Client: How does a binder cover exposed hydrophobic side chains while also accommodating the acidic residues and backbone groups around them? That is the problem at this site on Carrier domain-containing protein.

The target sequence is: MDEVLEQVAKMITEVVGPDFLLGVEITRDTTFSDDLGLESIEFVALADKLNAHYGVDLVAFLADMDIDEIMAMSVGRLVDHITARV

The starting 94-residue minibinder is: SLRDRLKIKFEFKYGDGPKLIMKIGPESEKADGIYIFDFYDDSDLAKLLSKIKEIVEEAKKEIKEYVIKLNVRSKEDAEAFAKFIKLFIEALLQ

Backbone model:
């Protein structure tokens, strides 16, 4: 059981709404861009929720990534970043 | 440090889509030009952040003004974007 993955998936659902995710399972391999199609404002909202919950600075995380890494980012990569910081 | 010289200006136009206006660079000379790009709240985050990285690297070398327009659906979204982008720029300047 991966508690961080479950919490991140819950927060994604809160940001996009549960109707958006009907028939979609969020796993470590799910990508924010190609699979979820997250808009920039939705990612900003998710970052706020995660900062409030875990105290992690996702802005600094993104500042260290190049564009190809950001475009290909998976939920699992975000989960790993959070797990390493908590 | 460069951080102490950066001026960030936020400009909102409620009803027409809020806009974020940023001027990035040392405050010592008039700008040699104004470089503008539009960003919509439904656009690709990676493109925005990559362009901001380029602007910050340019600002370390030369006095220029860059205007980033964020065309967002609400004042709350504009405030969220402005906060996020400001923190991102501050992280890049660390």
């Amino acid at each position: 059981m991966d508690e961080v993955l479950e919490q991140v998936a819950k927060m994604i659902t809160e940001v996009v709404g549960p109707d958006f995710l009907l028939g979609v399972e969020i796993t470590r391999d799910t990508t924010f861009s190609d699979d979820l199609g997250l808009e920039s404002i939705e990612f900003v909202a998710l970052a706020d929720k995660l900062n409030a919950h875990y105290g992690v600075d996702l802005v600094a995380f993104l500042a260290d990534m190049d564009i190809d890494e950001i475009m290909a980012m998976s939920v699992g990569r975000l989960v790993d970043h959070i797990t390493a910081r908590v | 440090s460069l951080r102490d010289r950066l001026k960030i200006k936020f400009e909102f136009k409620y009803g027409d889509g809020p806009k974020l206006i940023m001027k990035i660079g040392p405050e010592s000379e008039k700008a040699d030009g104004i470089y503008i790009f539009d960003f919509y709240d439904d656009s690709d985050l990676a493109k925005l952040l990559s362009k901001i990285k380029e602007i910050v690297e340019e600002a370390k070398k030369e006095i220029k003004e860059y205007v980033i327009k964020l065309n967002v659906r609400s004042k709350e979204d504009a405030e969220a974007f402005a906060k996020f982008i400001k923190l991102f720029i501050e992280a890049l300047l660390q």

Consultant: The structures here are modelled, and every verdict on binding is a prediction drawn from them, with nothing measured. Each round makes substitutions in the reference, the best binder so far.

Client: Binder Ala80, in helix 2, only grazes target Ile41 and Val44. Would one anticipate weaker predicted binding with Ala80→Asp?

Consultant: Yes, predicted binding is far weaker, and no reliable pose emerges. A carboxylate probably pays dearly for losing water beside those nonpolar side chains.

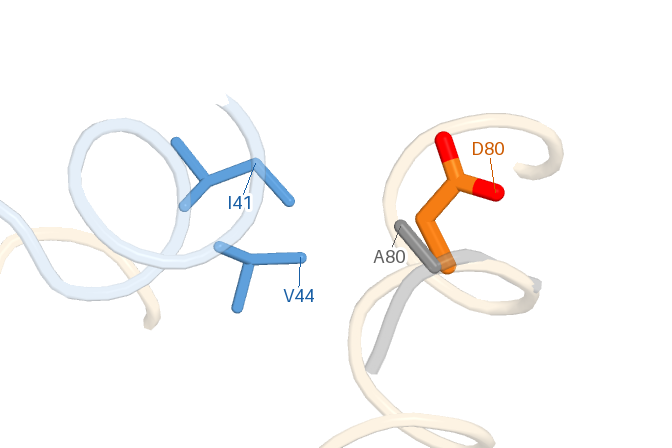
Ala80→Asp beside target Ile41 and Val44, with the old side chain gray, the new one orange and target residues blue. These views use one predicted model apiece and draw its polar contacts as dashes; the text follows the consensus of the predictions, so the two can differ.

Client: Binder Phe81 rests against target Ser40, Ile41 and Val44. Is Phe81→Gln, together with Ala80→Ile next door, bad news?

Consultant: Yes, very bad news for predicted binding, and the placement is uncertain. Losing the ring or crowding position 80 could each be responsible.

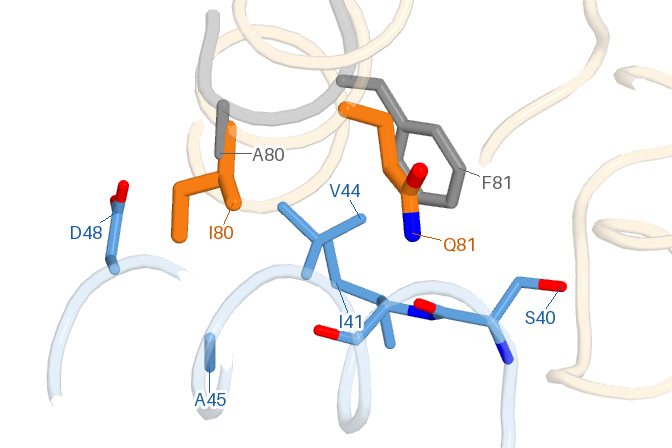
Phe81→Gln and Ala80→Ile, overlaid on the earlier pose, near target Ser40, Ile41 and Val44.

Client: Binder Phe88, further along helix 2, covers target Val59, Leu62 and Ala63. Is binding gained or reduced with Phe88→Leu?

Consultant: Reduced, in the prediction, with no dependable pose. Leucine is also hydrophobic, so the ring's size and shape probably matter.

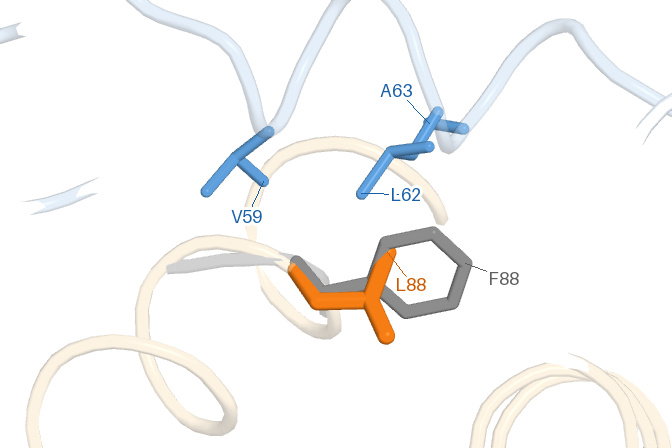
Phe88→Leu with target Val59, Leu62 and Ala63.

Client: Binder Leu49 in helix 1 meets target Leu62, and binder Asp77 in helix 2 meets target Ile41. Which direction does binding move with Leu49→Glu and Asp77→Tyr?

Consultant: Sharply downward, as computed, and the complex is poorly defined. Burying a charge against leucine is a plausible cause, though the bulky tyrosine may contribute.

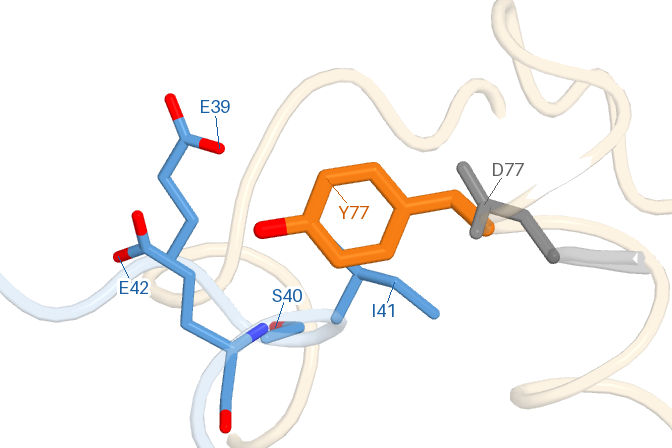
Asp77→Tyr, overlaid on the earlier pose, near target Glu39, Ser40 and Ile41.

Client: Binder Leu45, in helix 1, touches target Ser40 and Phe43, and its backbone hydrogen-bonds to that serine. Would one anticipate weaker predicted binding from Leu45→Arg with Asp77→Asn?

Consultant: Yes, binding is predicted to be much weaker, without a trustworthy pose. Arginine may suit this largely nonpolar contact poorly, but the round cannot separate the two substitutions.

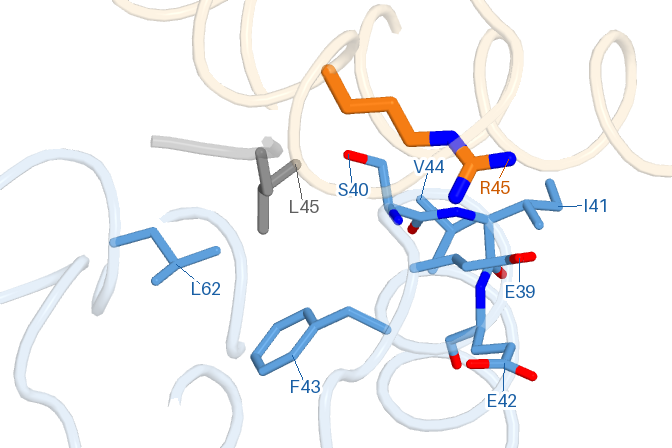
Leu45→Arg, overlaid on the earlier pose, near target Ser40, Phe43 and Val44.

Client: Binder Asp42 in helix 1 lies against target Glu39, which forms a salt bridge with binder loop residue Arg73. Are Asp42→Glu and Arg73→Lys bad news?

Consultant: Yes, predicted binding falls. Binder Glu42 just brushes target Ser33, the lysine finds no steady partner, and binder Ser43 loses a backbone hydrogen bond to target Ser40. Keeping the charges apparently does not keep the geometry.

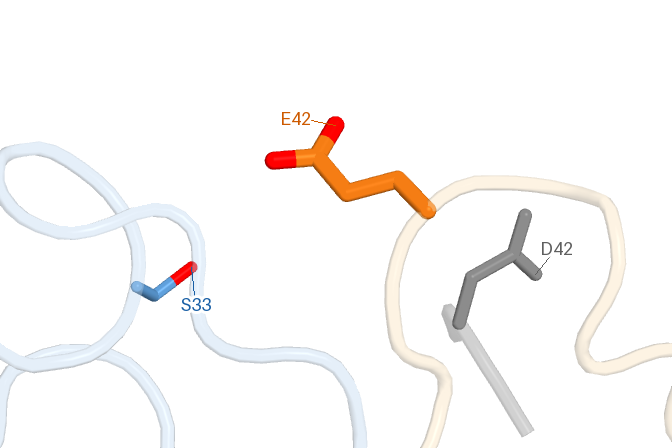
Asp42→Glu near target Ser33, with the old binder overlaid on the new pose.

Client: Binder Lys47, in helix 1, has no lasting target contact, whereas binder Phe81 has its patch around target Ile41. Is binding gained or reduced with Lys47→Ile and Phe81→His?

Consultant: Greatly reduced, by prediction, with no convincing pose. The more polar histidine may replace phenylalanine poorly, though the isoleucine could share the blame. The starting design remains the reference.

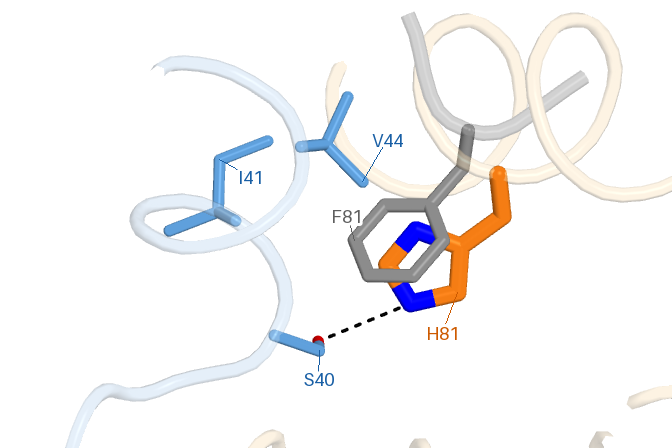
Phe81→His with target Ser40, Ile41 and Val44.

Client: Which direction does binding move with Asp42→Phe alone, replacing the aspartate beside target Glu39?

Consultant: Strongly upward in the prediction, and this becomes the reference. Binder Phe42 nestles among target Phe32, Ser33, Phe43 and Ile70, and makes a backbone-to-backbone hydrogen bond with target Leu38. Binder Tyr40 gains such a bond with target Ser40, and binder Lys47 reaches target Met71, although binder Ser43 gives up a bond to target Ser40. The likely benefit is filling a hydrophobic pocket while removing an acid from beside another acid.

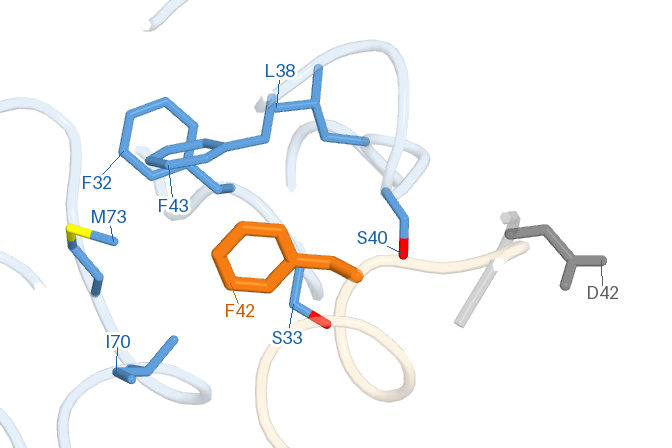
Asp42→Phe among target Phe32, Ser33, Phe43 and Ile70, with the old binder overlaid on the new pose.

Client: Binder Lys47 now lies along target Ile67 and Met71, while Lys53 on the same binder helix hydrogen-bonds to the backbone of target Ala63 and Met65. Would one anticipate weaker modelled binding with Lys47→Phe and Lys53→Phe?

Consultant: Yes, modelled binding is far weaker. Binder Phe47 keeps only target Ile67, and binder Phe53 holds no steady contact. A phenyl ring cannot donate lysine's hydrogen bonds, which may explain part of the loss.

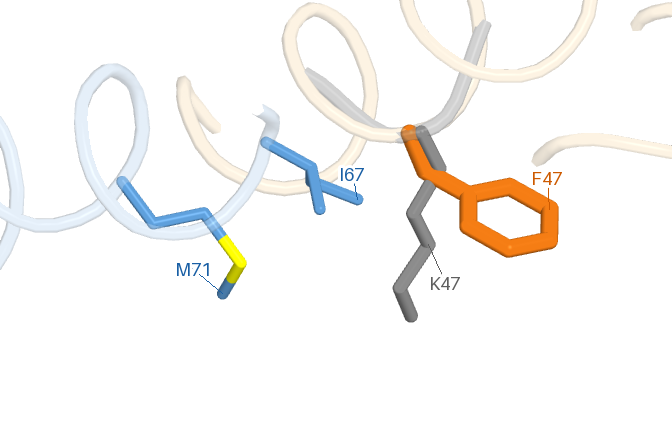
Lys47→Phe with target Ile67 and Met71.

Client: Binder Leu45 still meets target Ser40 and Phe43, and binder Asp77 meets target Ile41. Are Leu45→Trp and Asp77→Leu bad news?

Consultant: Yes, modelled binding drops steeply, and no clear pose remains. Tryptophan may be too large for the space, though its effect is not isolated.

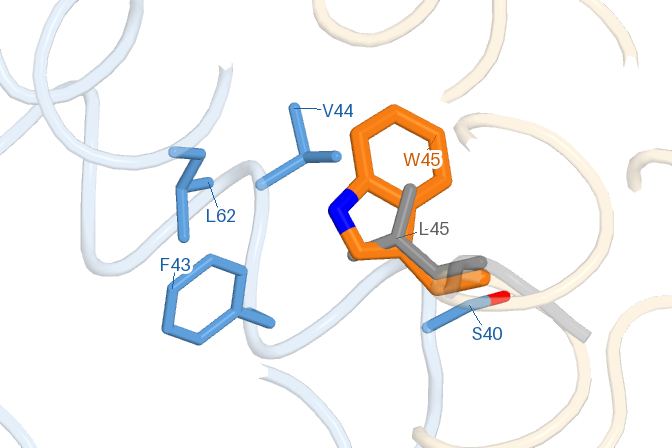
Leu45→Trp with target Ser40, Phe43, Val44 and Leu62.

Client: Binder Phe84, in helix 2, spans target Val44 and Val59. Is binding gained or reduced with Phe84→Val?

Consultant: Reduced, as modelled. The valine keeps only target Val44, probably being too short to bridge both. Elsewhere, binder Phe42 adds packing against target Leu38, but binder Lys47 loses target Met71.

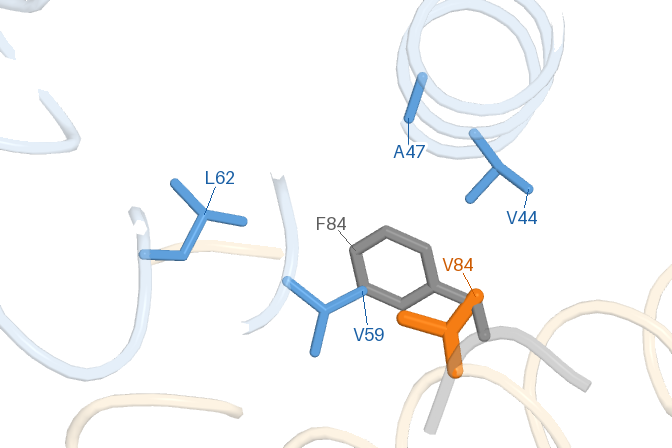
Phe84→Val with target Val44, Ala47, Val59 and Leu62.

Client: Which direction does binding move with Phe84→Tyr at that same spot?

Consultant: Downward, by prediction. Tyrosine touches both target valines, yet binder Lys47 and Ala91 lose target Met71 and Ala60, respectively. The hydroxyl may sit awkwardly in this nonpolar patch and shift the binder.

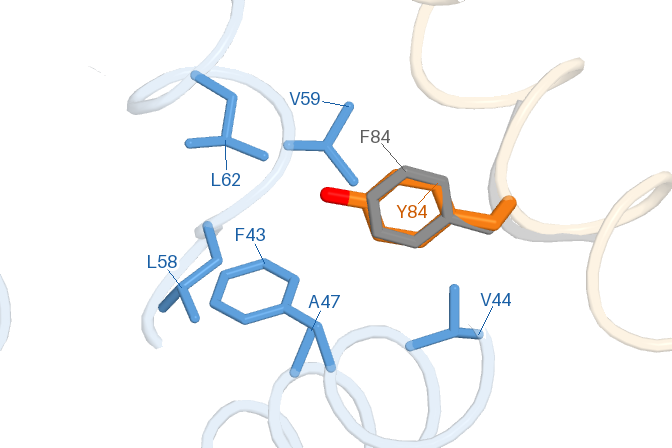
Phe84→Tyr with target Phe43, Val44, Val59 and Leu62.

Client: Binder Ser43, in helix 1, hardly reaches target Met71. Would one anticipate weaker predicted binding with Ser43→Ile?

Consultant: Yes, binding is predicted to weaken. Isoleucine contacts target Ser33 and Met71, but binder Ala46 and Lys47 both lose that methionine. The new contact seems to come at its neighbours' expense.

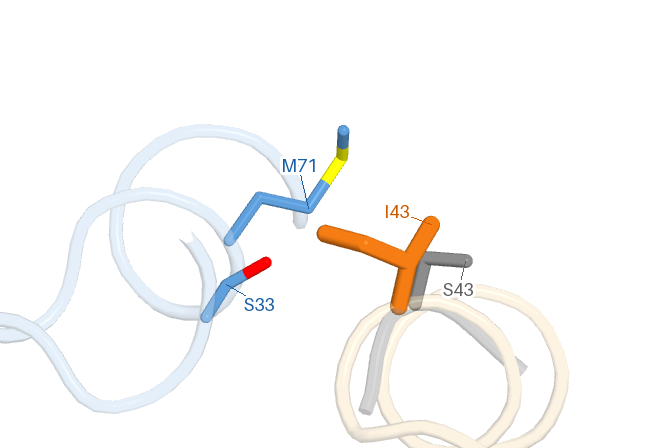
Ser43→Ile with target Ser33 and Met71.

Client: Binder Ala46, in helix 1, sits against target Ile70 and Met71. Is Ala46→Glu bad news?

Consultant: Yes, very bad news for computed binding. Glutamate lies against target Ile67 and Met71, while binder Lys47 loses that methionine and binder Leu49 loses target Leu62. A longer, charged side chain probably disrupts this close hydrophobic fit.

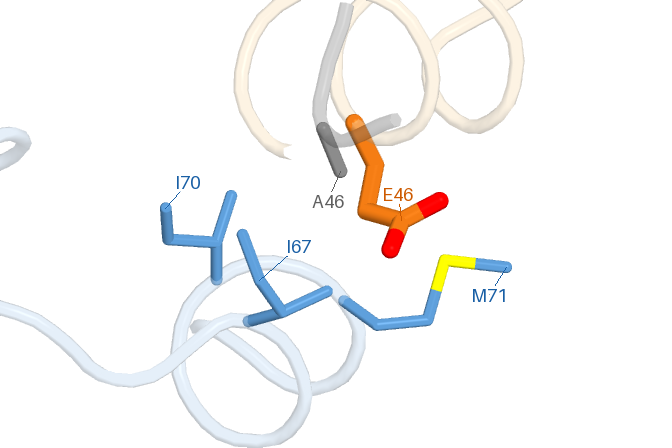
Ala46→Glu with target Ile67, Ile70 and Met71.

Client: Binder Leu49 touches target Leu62, and in this reference binder Phe81 only skims target Val44. Is binding gained or reduced with Leu49→Phe and Phe81→Asp?

Consultant: Reduced, in the prediction. The new ring keeps target Leu62, and the aspartate grazes target Ile41 and Val44. Binder Phe42 and Phe84 add packing against target Leu38 and Phe43, respectively, while binder Ala91 loses target Ala60. Charge near nonpolar residues may be the cost, but either substitution could matter.

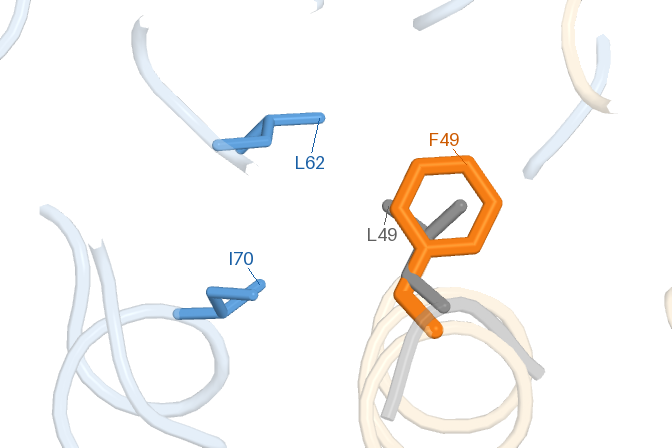
Leu49→Phe with target Leu62 and Ile70.

Client: Binder Lys53 bonds to the target backbone, and binder Phe88 covers target Val59, Leu62 and Ala63. Which direction does binding move with Lys53→Trp and Phe88→Val?

Consultant: Steeply downward, as computed. Tryptophan touches target Ala63 without the hydrogen bonds, valine retains only target Val59, and contacts shuffle elsewhere. Weakening two neighbouring anchors probably loosens this end of the interface.

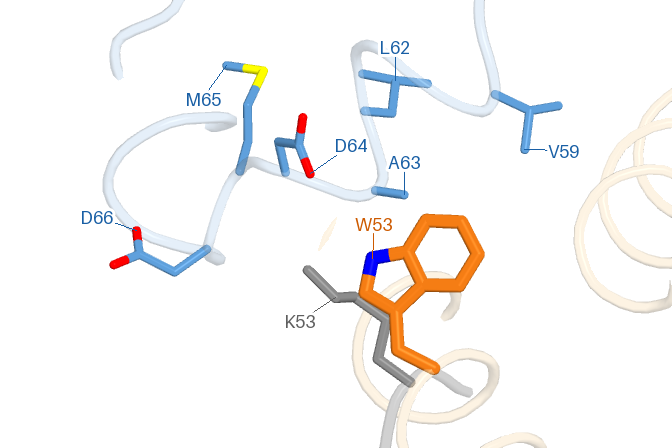
Lys53→Trp near target Ala63, Asp64 and Met65.

Client: Binder loop residue Asp41 lightly touches target Leu38, Glu39 and Ser40, and binder Leu87 in helix 2 meets target Val59. Would one anticipate weaker predicted binding with Asp41→Ser and Leu87→Ser?

Consultant: No, binding is predicted to improve, and both join the reference. The serines keep the same partners, and binder Phe84 gains target Phe43. The contacts explain little, though removing a negative charge near target Glu39 may help.

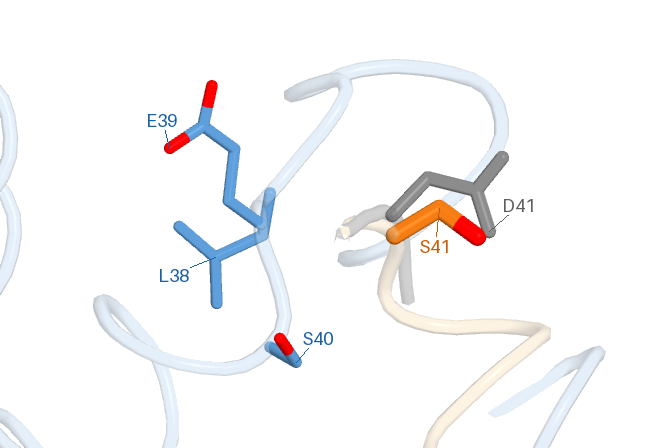
Asp41→Ser with target Leu38, Glu39 and Ser40.

Client: Binder loop residue Phe39 leans on target Ser40 and hydrogen-bonds to it through its backbone, while binder Ala91 in helix 2 touches target Ala60. Are Phe39→Met and Ala91→Glu bad news?

Consultant: No, they are good news for predicted binding, and both are kept. Methionine retains only the hydrogen bond, while glutamate contacts target Val59 and Ala60 despite the like charge of target Asp57 nearby. Binder Leu45 gains packing against target Ser40, but binder Phe42 and Phe84 lose target Met73 and Phe43, respectively. These mixed changes do not clearly explain the gain.

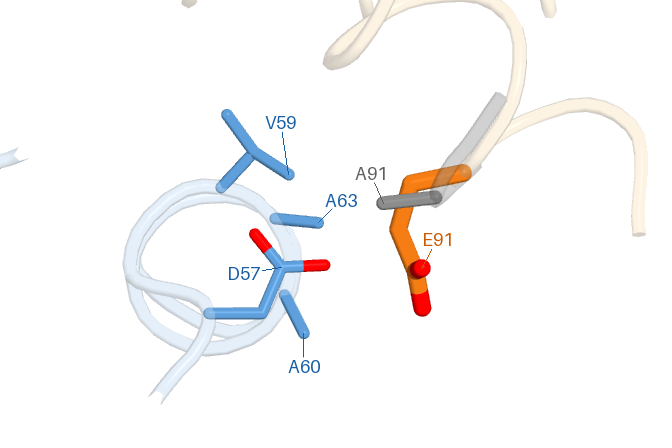
Ala91→Glu with target Asp57, Val59 and Ala60.

Client: Which design ranks best overall?

Consultant: The one carrying Phe39→Met, Asp41→Ser, Asp42→Phe, Leu87→Ser and Ala91→Glu. Its interface is confidently modelled, and its predicted binding is far better than the starting design's.

Its sequence is: SLRDRLKIKFEFKYGDGPKLIMKIGPESEKADGIYIFDMYSFSDLAKLLSKIKEIVEEAKKEIKEYVIKLNVRSKEDAEAFAKFIKSFIEELLQ

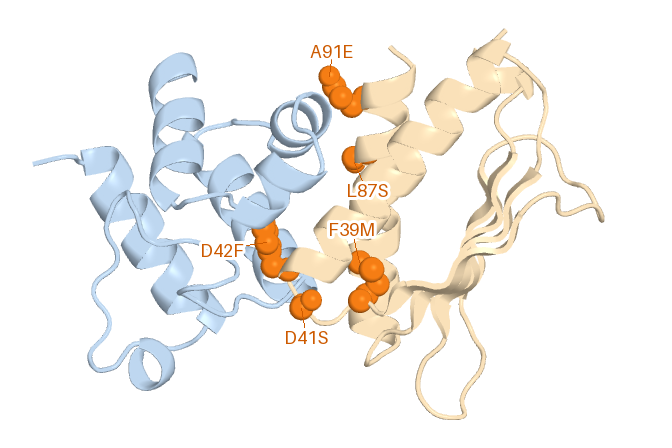
The final complex, with the target pale blue, the binder pale orange and side chains that differ from the start as orange spheres.

Client: What does this target want from a binder?

Consultant: The predictions most clearly favor phenylalanine at binder position 42, against target Phe32, Phe43 and Ile70. They also favor phenylalanines at binder positions 84 and 88 over the patch formed by target Val44, Val59 and Leu62, and small residues at binder positions 43 and 46 beside target Met71.

Paired substitutions give less certain support for keeping binder Leu45, Leu49 and Phe81 as hydrophobic contacts, binder Lys53 for bonding to the target backbone, and binder Arg73 for its salt bridge to target Glu39. In the best model, the backbone of binder positions 39 and 40 also holds target Ser40.

The predictions disfavor acids at binder positions 46 and 80, smaller side chains at 84 or 88, and an added hydroxyl at 84. They favor extra hydrophobic bulk where a pocket can take it without displacing neighbouring contacts.